The binder covers a patch of β-strands and neighbouring loops on a phenylacetic acid degradation protein from Gammaproteobacteria, a surface that mixes hydrophobic and charged side chains. The binder is an 81-residue miniprotein that faces this patch mainly with its own strands. Every structure and outcome here is predicted, and none rests on a binding measurement.

Target sequence: MSEAEHRIWKILRGEEPLAQCSELLGMSVVEITPGGGRMIFKYQPTEAMTNPKGFVQGGFVTAMLDDVMAPALISTCEPETSIPTLEIKTSFIKGVQPGPVLAEAWIVQKARTVAFMAAELKSLEGELLASASATFRIITP

Starting binder sequence: MKVEDITLKGVRIRIIAPSSFEFSDELREKLKSNVDEVIEAEDLKAKLAEILGPDYEVLDAELRRNGDEVTRLEIILKRPQ

Backbone model:
Amino acid sequence: MSEAEHRIWKILRGEEPLAQCSELLGMSVVEITPGGGRMIFKYQPTEAMTNPKGFVQGGFVTAMLDDVMAPALISTCEPETSIPTLEIKTSFIKGVQPGPVLAEAWIVQKARTVAFMAAELKSLEGELLASASATFRIITP
Amino acid sequence: MKVEDITLKGVRIRIIAPSSFEFSDELREKLKSNVDEVIEAEDLKAKLAEILGPDYEVLDAELRRNGDEVTRLEIILKRPQ
């Protein structure tokens, strides 16, 4: 432990509860790059998230990608920073079925008041299922 | 992250872990000795946790089948903090 850090770090270390949306999506931390900026999480979409054909609805796929991008960015930010999502674009490459998936997110470009993020969702076999790019606002207190 | 792919008794096993994880002969032997029990388990994650013991945390696991035959087992592991 060193200087003051954003609260996200306590959550990621398991010292505070996950956000309810991350719990809903079945999030667990797989790997965090030291210092933040890049993260790999496991998600667990459920049967309740599926369309009539049994594939996870695109909105839930996007939610997982948004969920992993936020900690990847905010882990590099000062305490009390908020980072609302301004825009997210998801490409749905292959159908996602209920069960474990891996999401990886990283910073493409971080400026003072905005950041551009990218993320990918993959099966445990490594197949690319979806990708996203996003713009986040950076709001310091 | 790290990935190790091994084949045990005709089942291809993929182990996914953080970059800091060290794959060991002990881990491989535990899987080798118990693969038949694992692929038949009703609760795959719980069975793996039982077999691998407290030195490992099983984040998730998934079986893949070709018909009735299990062909692949994917496991996400880490060491407890």

All substitutions are in the binder. Each candidate is built from the current lead, the best design so far, and is compared with it.

Could you tell me whether L59->F is predicted to gain or lose affinity relative to the starting design? It loses a great deal, and the substitution is dropped. L59, on the binder's third strand, rests against the target's V30. With phenylalanine there, no reliable bound arrangement emerges. The ring may be too bulky or rigid for the space, though there are no dependable contacts to confirm this.

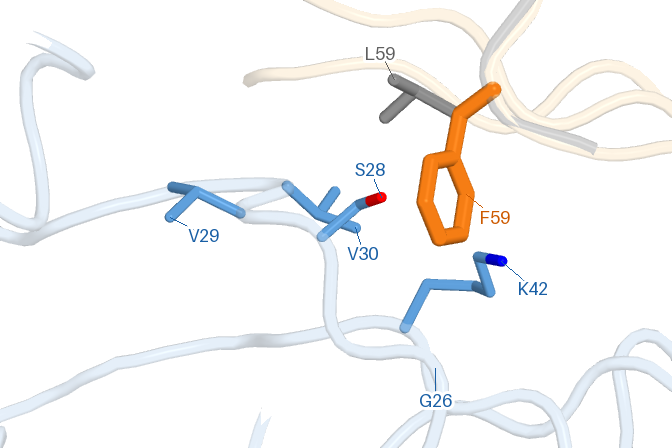
L59->F laid onto the earlier design's pose near target V29, V30 and K42, with the old side chain gray, the new one orange and target residues blue. The close-ups each come from a single predicted structure, whose polar contacts are dashed; the discussion ignores those that don't recur across predictions.

Up, down or flat: where does E74->T send predicted binding? Up, and this candidate becomes the current lead. On the fourth strand, E74 lies against the target's L124 and E125, bringing two negative charges close together. Threonine keeps the contact with L124 and forms a hydrogen bond to E125. Trading repulsion for a hydrogen bond is the likely source of the gain.

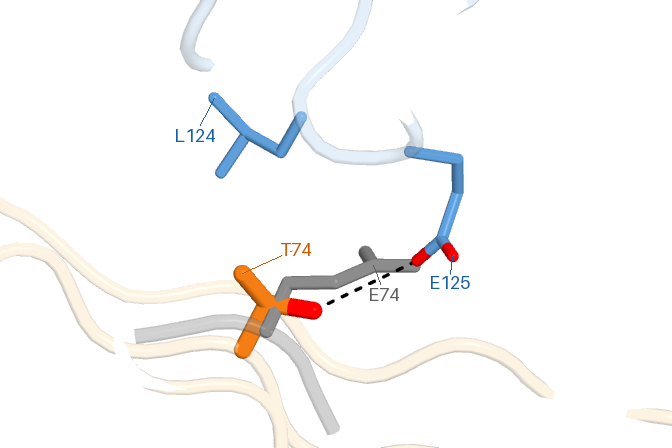
E74->T beside target L124 and E125.

Is R72->A tolerated without loss of predicted affinity? Yes, with affinity about unchanged, so the current lead stays. R72, also on the fourth strand, touches the target's E125 and forms a salt bridge with it, while alanine makes no lasting contact. However, the binder's R12 now pairs with E125, which may make up for the missing arginine.

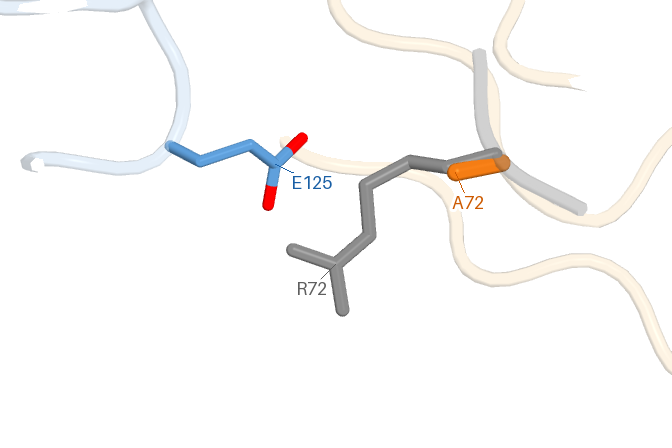
R72->A beside target E125.

Does the E62->K candidate retain less predicted affinity than the current lead? No, it retains about the same and is not adopted. This third-strand side chain moves from the target's P100 to its L124, and the binder's R72 stops packing against E125. Even a charge reversal makes little difference, suggesting that charge matters little at this position.

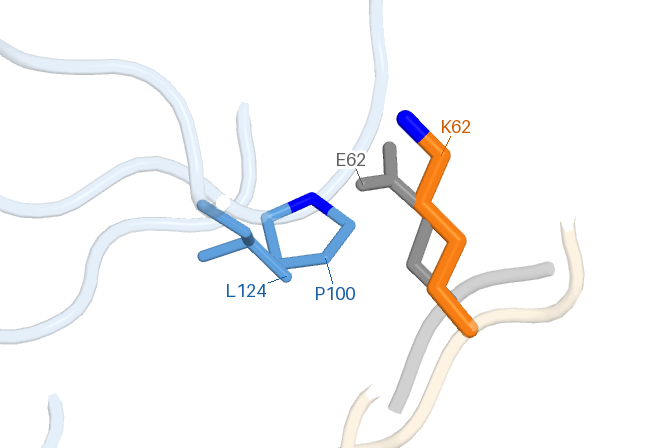
E62->K with target P100 and L124.

After R14->L, is the binder expected to hold the target more or less avidly? Much less avidly, it seems, and arginine stays. From the second strand, R14 donates hydrogen bonds to the backbone of the target's L124 and E125. Leucine touches E125, but its side chain has no donor. Those bonds probably anchor the target's loop in a way that simple packing cannot.

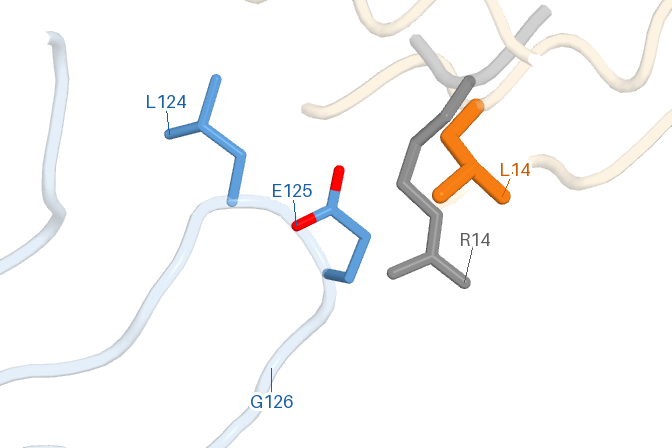
R14->L against target L124, E125 and G126.

If S19->V and R64->E were made together, would predicted binding suffer? Yes, it would, and neither is kept. In a binder loop, valine retains the backbone hydrogen bond to the target's E31 but exchanges serine's additional hydrogen bond for packing. On the third strand, R64's salt bridge with target E125 gives way to a pairing of like charges, and the binder's R72 loses its hold on E125 too. Either substitution could contribute.

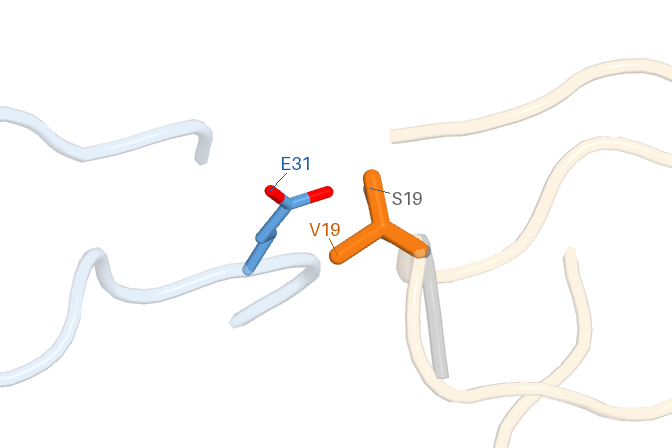
S19->V beside target E31.

Would you say that R14->E with T74->D gains or loses predicted affinity? It loses heavily and is set aside. The model finds no convincing way to dock this candidate. In the current lead, R14 bonds to the backbone of the target's L124 and E125, while T74 touches L124 and bonds to E125. Two new carboxylates would plausibly repel that glutamate, although their separate effects are unknown.

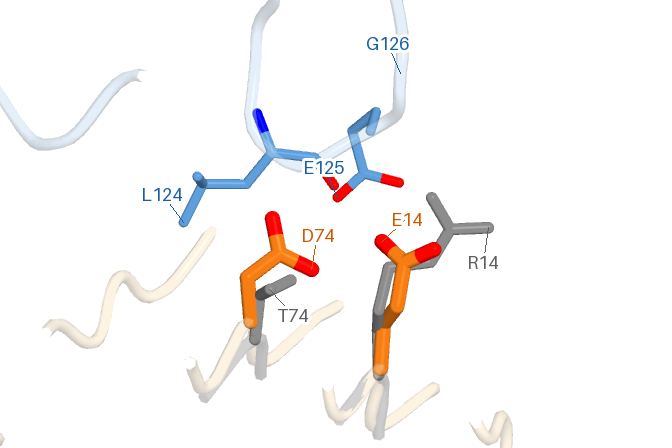
R14->E and T74->D laid onto the earlier design's pose, with target L124, E125 and G126.

Does predicted binding go up, go down or stay flat with I16->K and T74->Y? Down, by a wide margin, so the current lead stands. On the second strand, I16 nestles against the target's L102 and L124; lysine gives this up for a hydrogen bond to the L124 backbone. Tyrosine touches L124 and E125 but lacks threonine's hydrogen bond, and the binder's R14 loses its bond to L124. Lost hydrophobic contact and crowding are both possible causes, and new packing by the binder's M1 and I76 does not compensate.

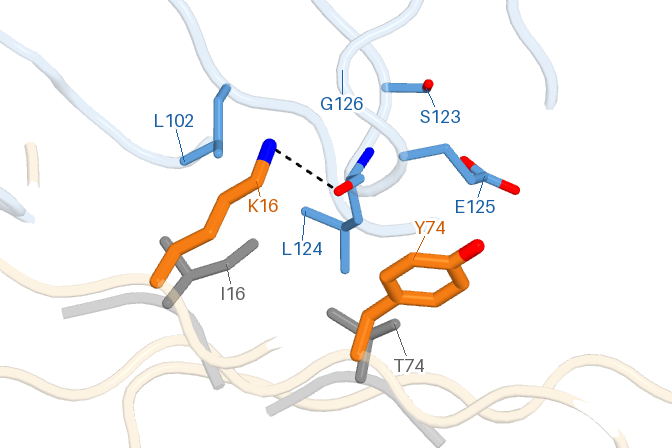
I16->K and T74->Y near target L102, L124 and E125.

Are M1->S and D60->H tolerated together in the prediction? No, affinity is lost, and both are discarded. At the binder's N-terminus, serine preserves the backbone hydrogen bond to target E31 but not methionine's packing on I40 and L102. On the third strand, histidine still touches the target's K42 and P100, without aspartate's salt bridge to K42. This candidate alone cannot show which loss matters.

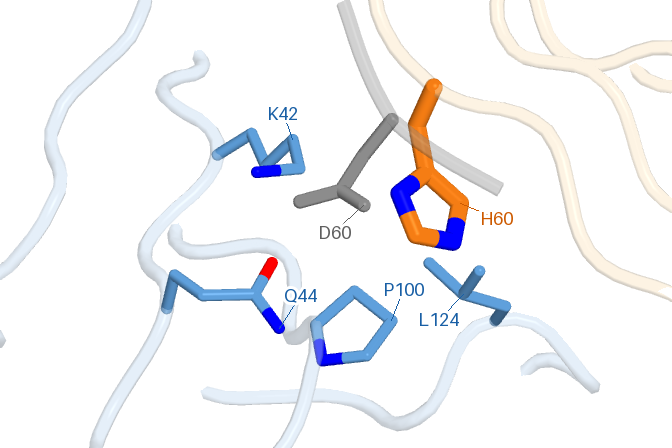
D60->H among target K42, Q44, P100 and L124.

With P18->H and A61->S, does the binder retain less predicted affinity? Yes, it retains less, and the pair is not carried forward. P18, in a loop, only grazes the target's V30 and E31, whereas histidine leans on E31. Third-strand position 61 just brushes target P100 either way. Meanwhile, the binder's L59 shifts from target V30 to S28, M1 picks up V30, and K78 loses its hydrogen bond to the backbone of target V29. The fit along this target strand appears disturbed.

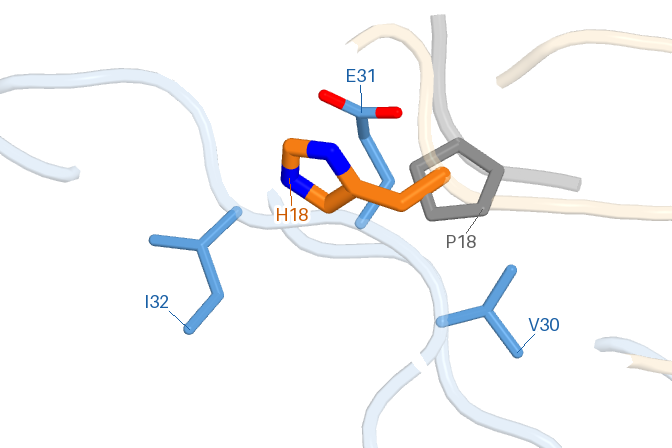
P18->H with target V30, E31 and I32.

After P18->R and Q81->W, is modelled binding more or less avid? Far less avid, and the current lead is unchanged. Arginine rests on the target's E31 without forming a salt bridge, and the C-terminal residue 81 has no persistent target contact before or after. Again the bond from binder K78 to target V29 disappears. Proline may help shape this loop, but neither candidate replaces it alone.

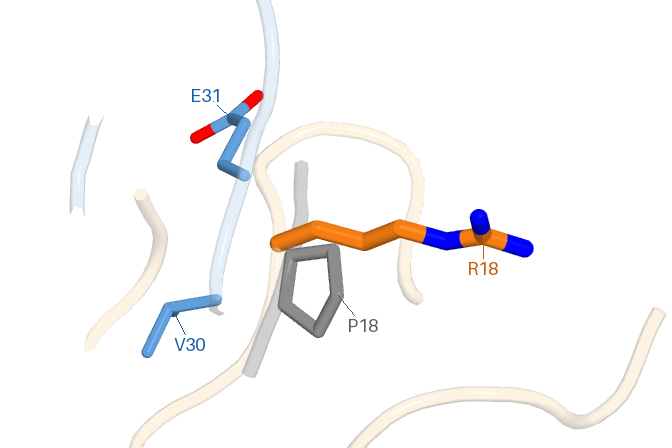
P18->R beside target V30 and E31.

Would predicted binding suffer from L8->F together with L44->A? No, it would improve, and this candidate takes over as the current lead. Neither position, on the binder's first strand and second helix respectively, makes steady contact with the target before or after. Elsewhere, the binder's R12 gains a salt bridge to target E125, R64 loses one, and E62 reaches target L124. The effect is presumably indirect; the contacts neither explain it nor single out one substitution.

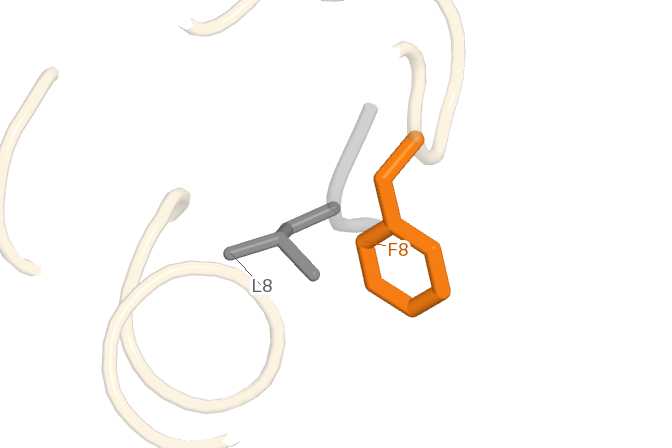
L8->F, with no target residue close enough to be drawn.

Can you tell whether R14->Y with R72->K gains or loses predicted affinity? It loses substantially, and both arginines remain. Tyrosine scarcely reaches the target's L124 and makes neither of R14's backbone hydrogen bonds. Lysine preserves the salt bridge from position 72 to target E125, though the binder's R12 loses its own. Since alanine was tolerated at 72 and leucine was costly at 14, tyrosine is the likelier cause.

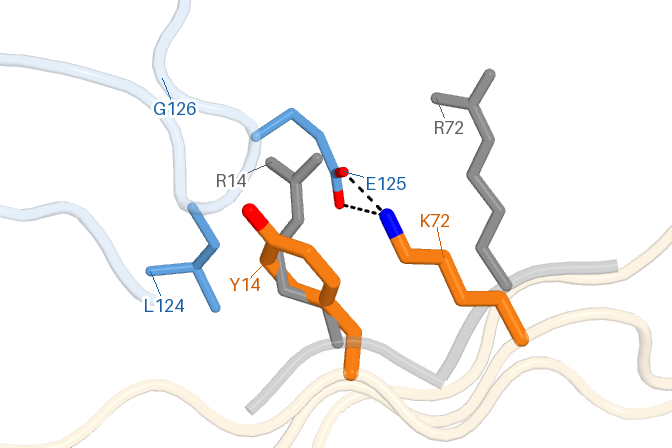
R14->Y and R72->K with target L124, E125 and G126.

Up, down or flat: what is the prediction for L59->Y? Sharply down, so leucine stays. Leucine packs against the target's V30, but the tyrosine candidate yields no trustworthy complex. Two aromatic residues have now given the same result here, supporting the inference that the space suits a smaller, aliphatic side chain.

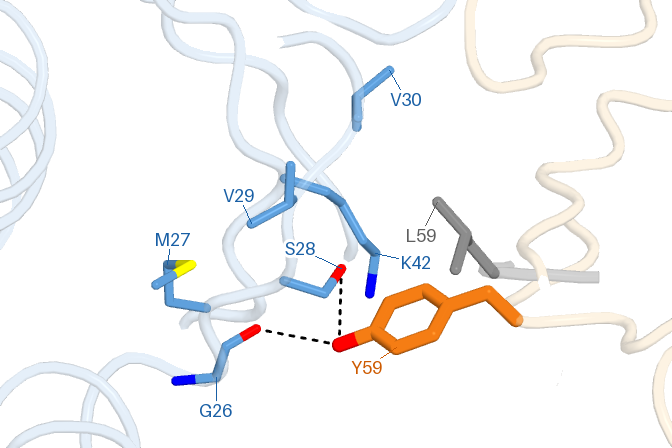
L59->Y near target S28, V29, V30 and K42.

Is I16->P tolerated without a drop in predicted affinity? No, the drop is large, and proline is rejected. Isoleucine covers the target's L102 and L124, while the proline candidate settles into no credible binding mode. Proline has less reach and lacks the backbone NH used in strand pairing, so it may damage both the contact and the binder's sheet.

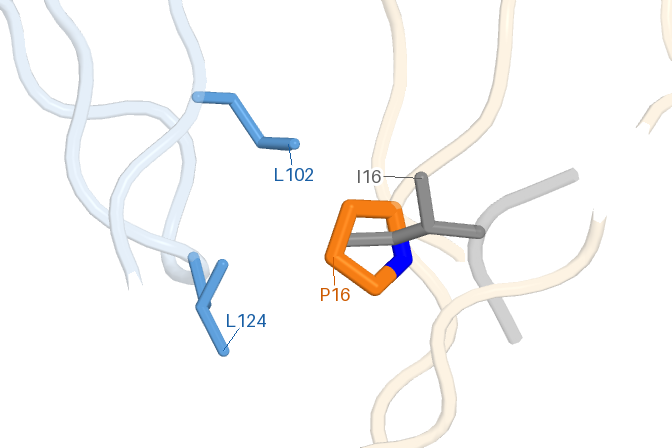
I16->P with target L102 and L124.

Does D60->I leave less predicted affinity than the current lead has? No, about the same, and aspartate is retained. Isoleucine still packs against the target's K42 and P100 but cannot form the salt bridge. The binder's R14 gains a salt bridge with target E125, and I76 replaces L59 on target V30. The charge pair with K42 thus looks dispensable, which hints that M1->S contributed to the earlier loss alongside D60->H.

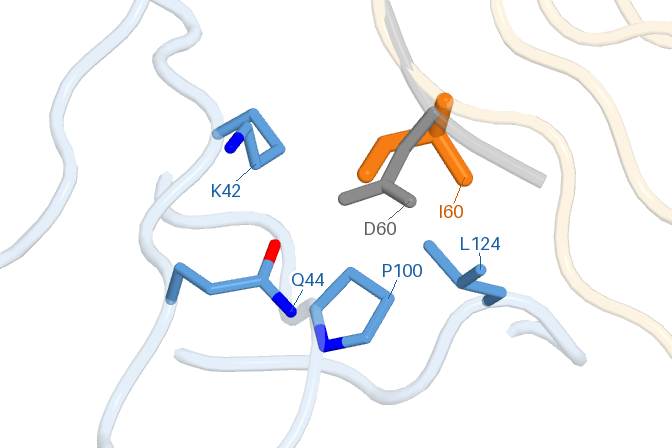
D60->I among target K42, Q44, P100 and L124.

After E62->N, is the target expected to be bound more or less avidly? Apparently neither, and the current lead holds its place. Asparagine keeps the contacts with the target's P100 and L124 and removes a negative charge near E125. The binder's R14 gains a salt bridge to E125, while I76 moves off target L124 and onto V30. As with lysine, position 62 seems permissive.

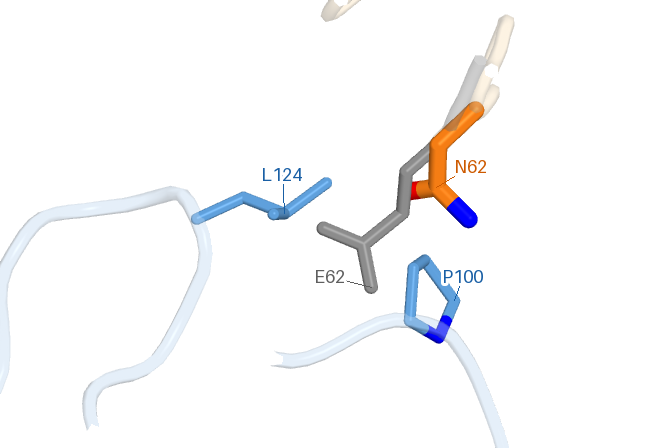
E62->N with target P100 and L124.

If T74->S were made, would predicted binding suffer? No, it would improve, and serine is carried forward. In the current lead, T74 touches the target's L124 but no longer hydrogen bonds to E125. Serine keeps the contact and restores the bond, while the binder's R64 gains a salt bridge with target E127 and E62 leaves L124. Without threonine's methyl group, the hydroxyl may be freer to face the glutamate.

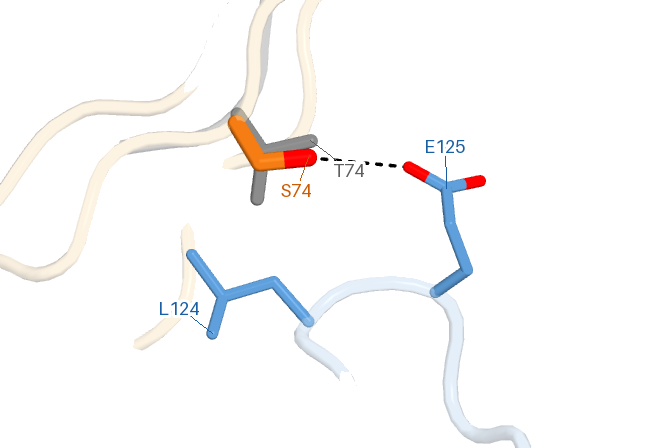
T74->S beside target L124 and E125.

Could you say whether I16->V gains or loses predicted affinity? It loses, and isoleucine is kept. Valine suits a strand well but is one carbon shorter, and it only skims the target's L102 and L124. New packing of the binder's R14 on target E125 does not make up for this. Isoleucine's extra reach appears to matter.

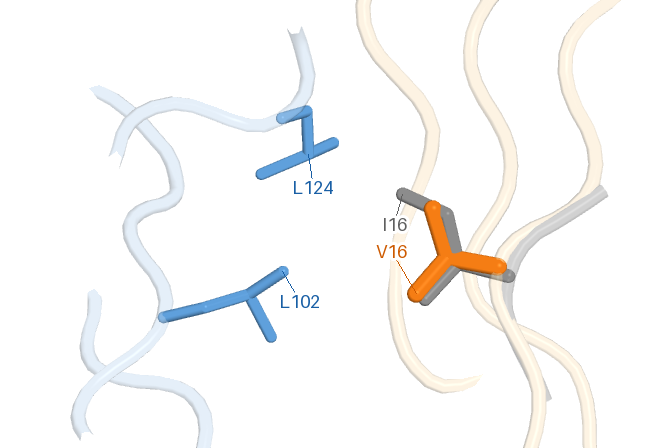
I16->V with target L102 and L124.

The best design overall is the T74->S candidate, which differs from the start by L8->F, L44->A and E74->S. It is predicted to bind far better than the starting design, with a confidently modelled interface.

Final binder sequence: MKVEDITFKGVRIRIIAPSSFEFSDELREKLKSNVDEVIEAEDAKAKLAEILGPDYEVLDAELRRNGDEVTRLSIILKRPQ

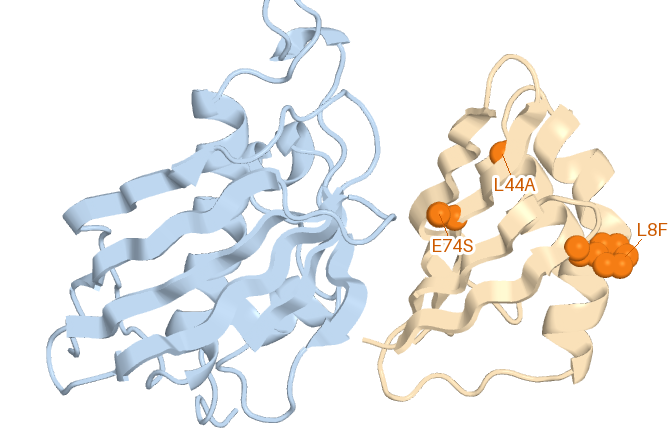
The whole final complex, with the target pale blue, the binder pale orange and side chains that differ from the start shown as orange spheres.

Against this target, the predictions favor aliphatic cover for the hydrophobic patch: isoleucine at binder position 16 against target L102 and L124, and leucine at 59 beside target V30. The binder's M1 and I76 extend this cover, though neither is tested alone. At the target's acidic loop, they favor arginine at binder position 14, bonding to the backbone of L124 and E125, and a small hydroxyl side chain at 74, preferably serine, bonding to E125.

The binder's R12, R64 and R72 add salt bridges to the target's E125 and E127, but these pairings shift, and R72 appears replaceable. Binder positions 60 and 62 also allow some variety. With less certainty, the predictions favor keeping the binder's P18 and S19, along with the bond from K78 to the backbone of target V29. They argue against aromatic rings at binder position 59, shorter side chains or proline at 16, replacing R14, and placing an acid at 74, directly beside the target's E125.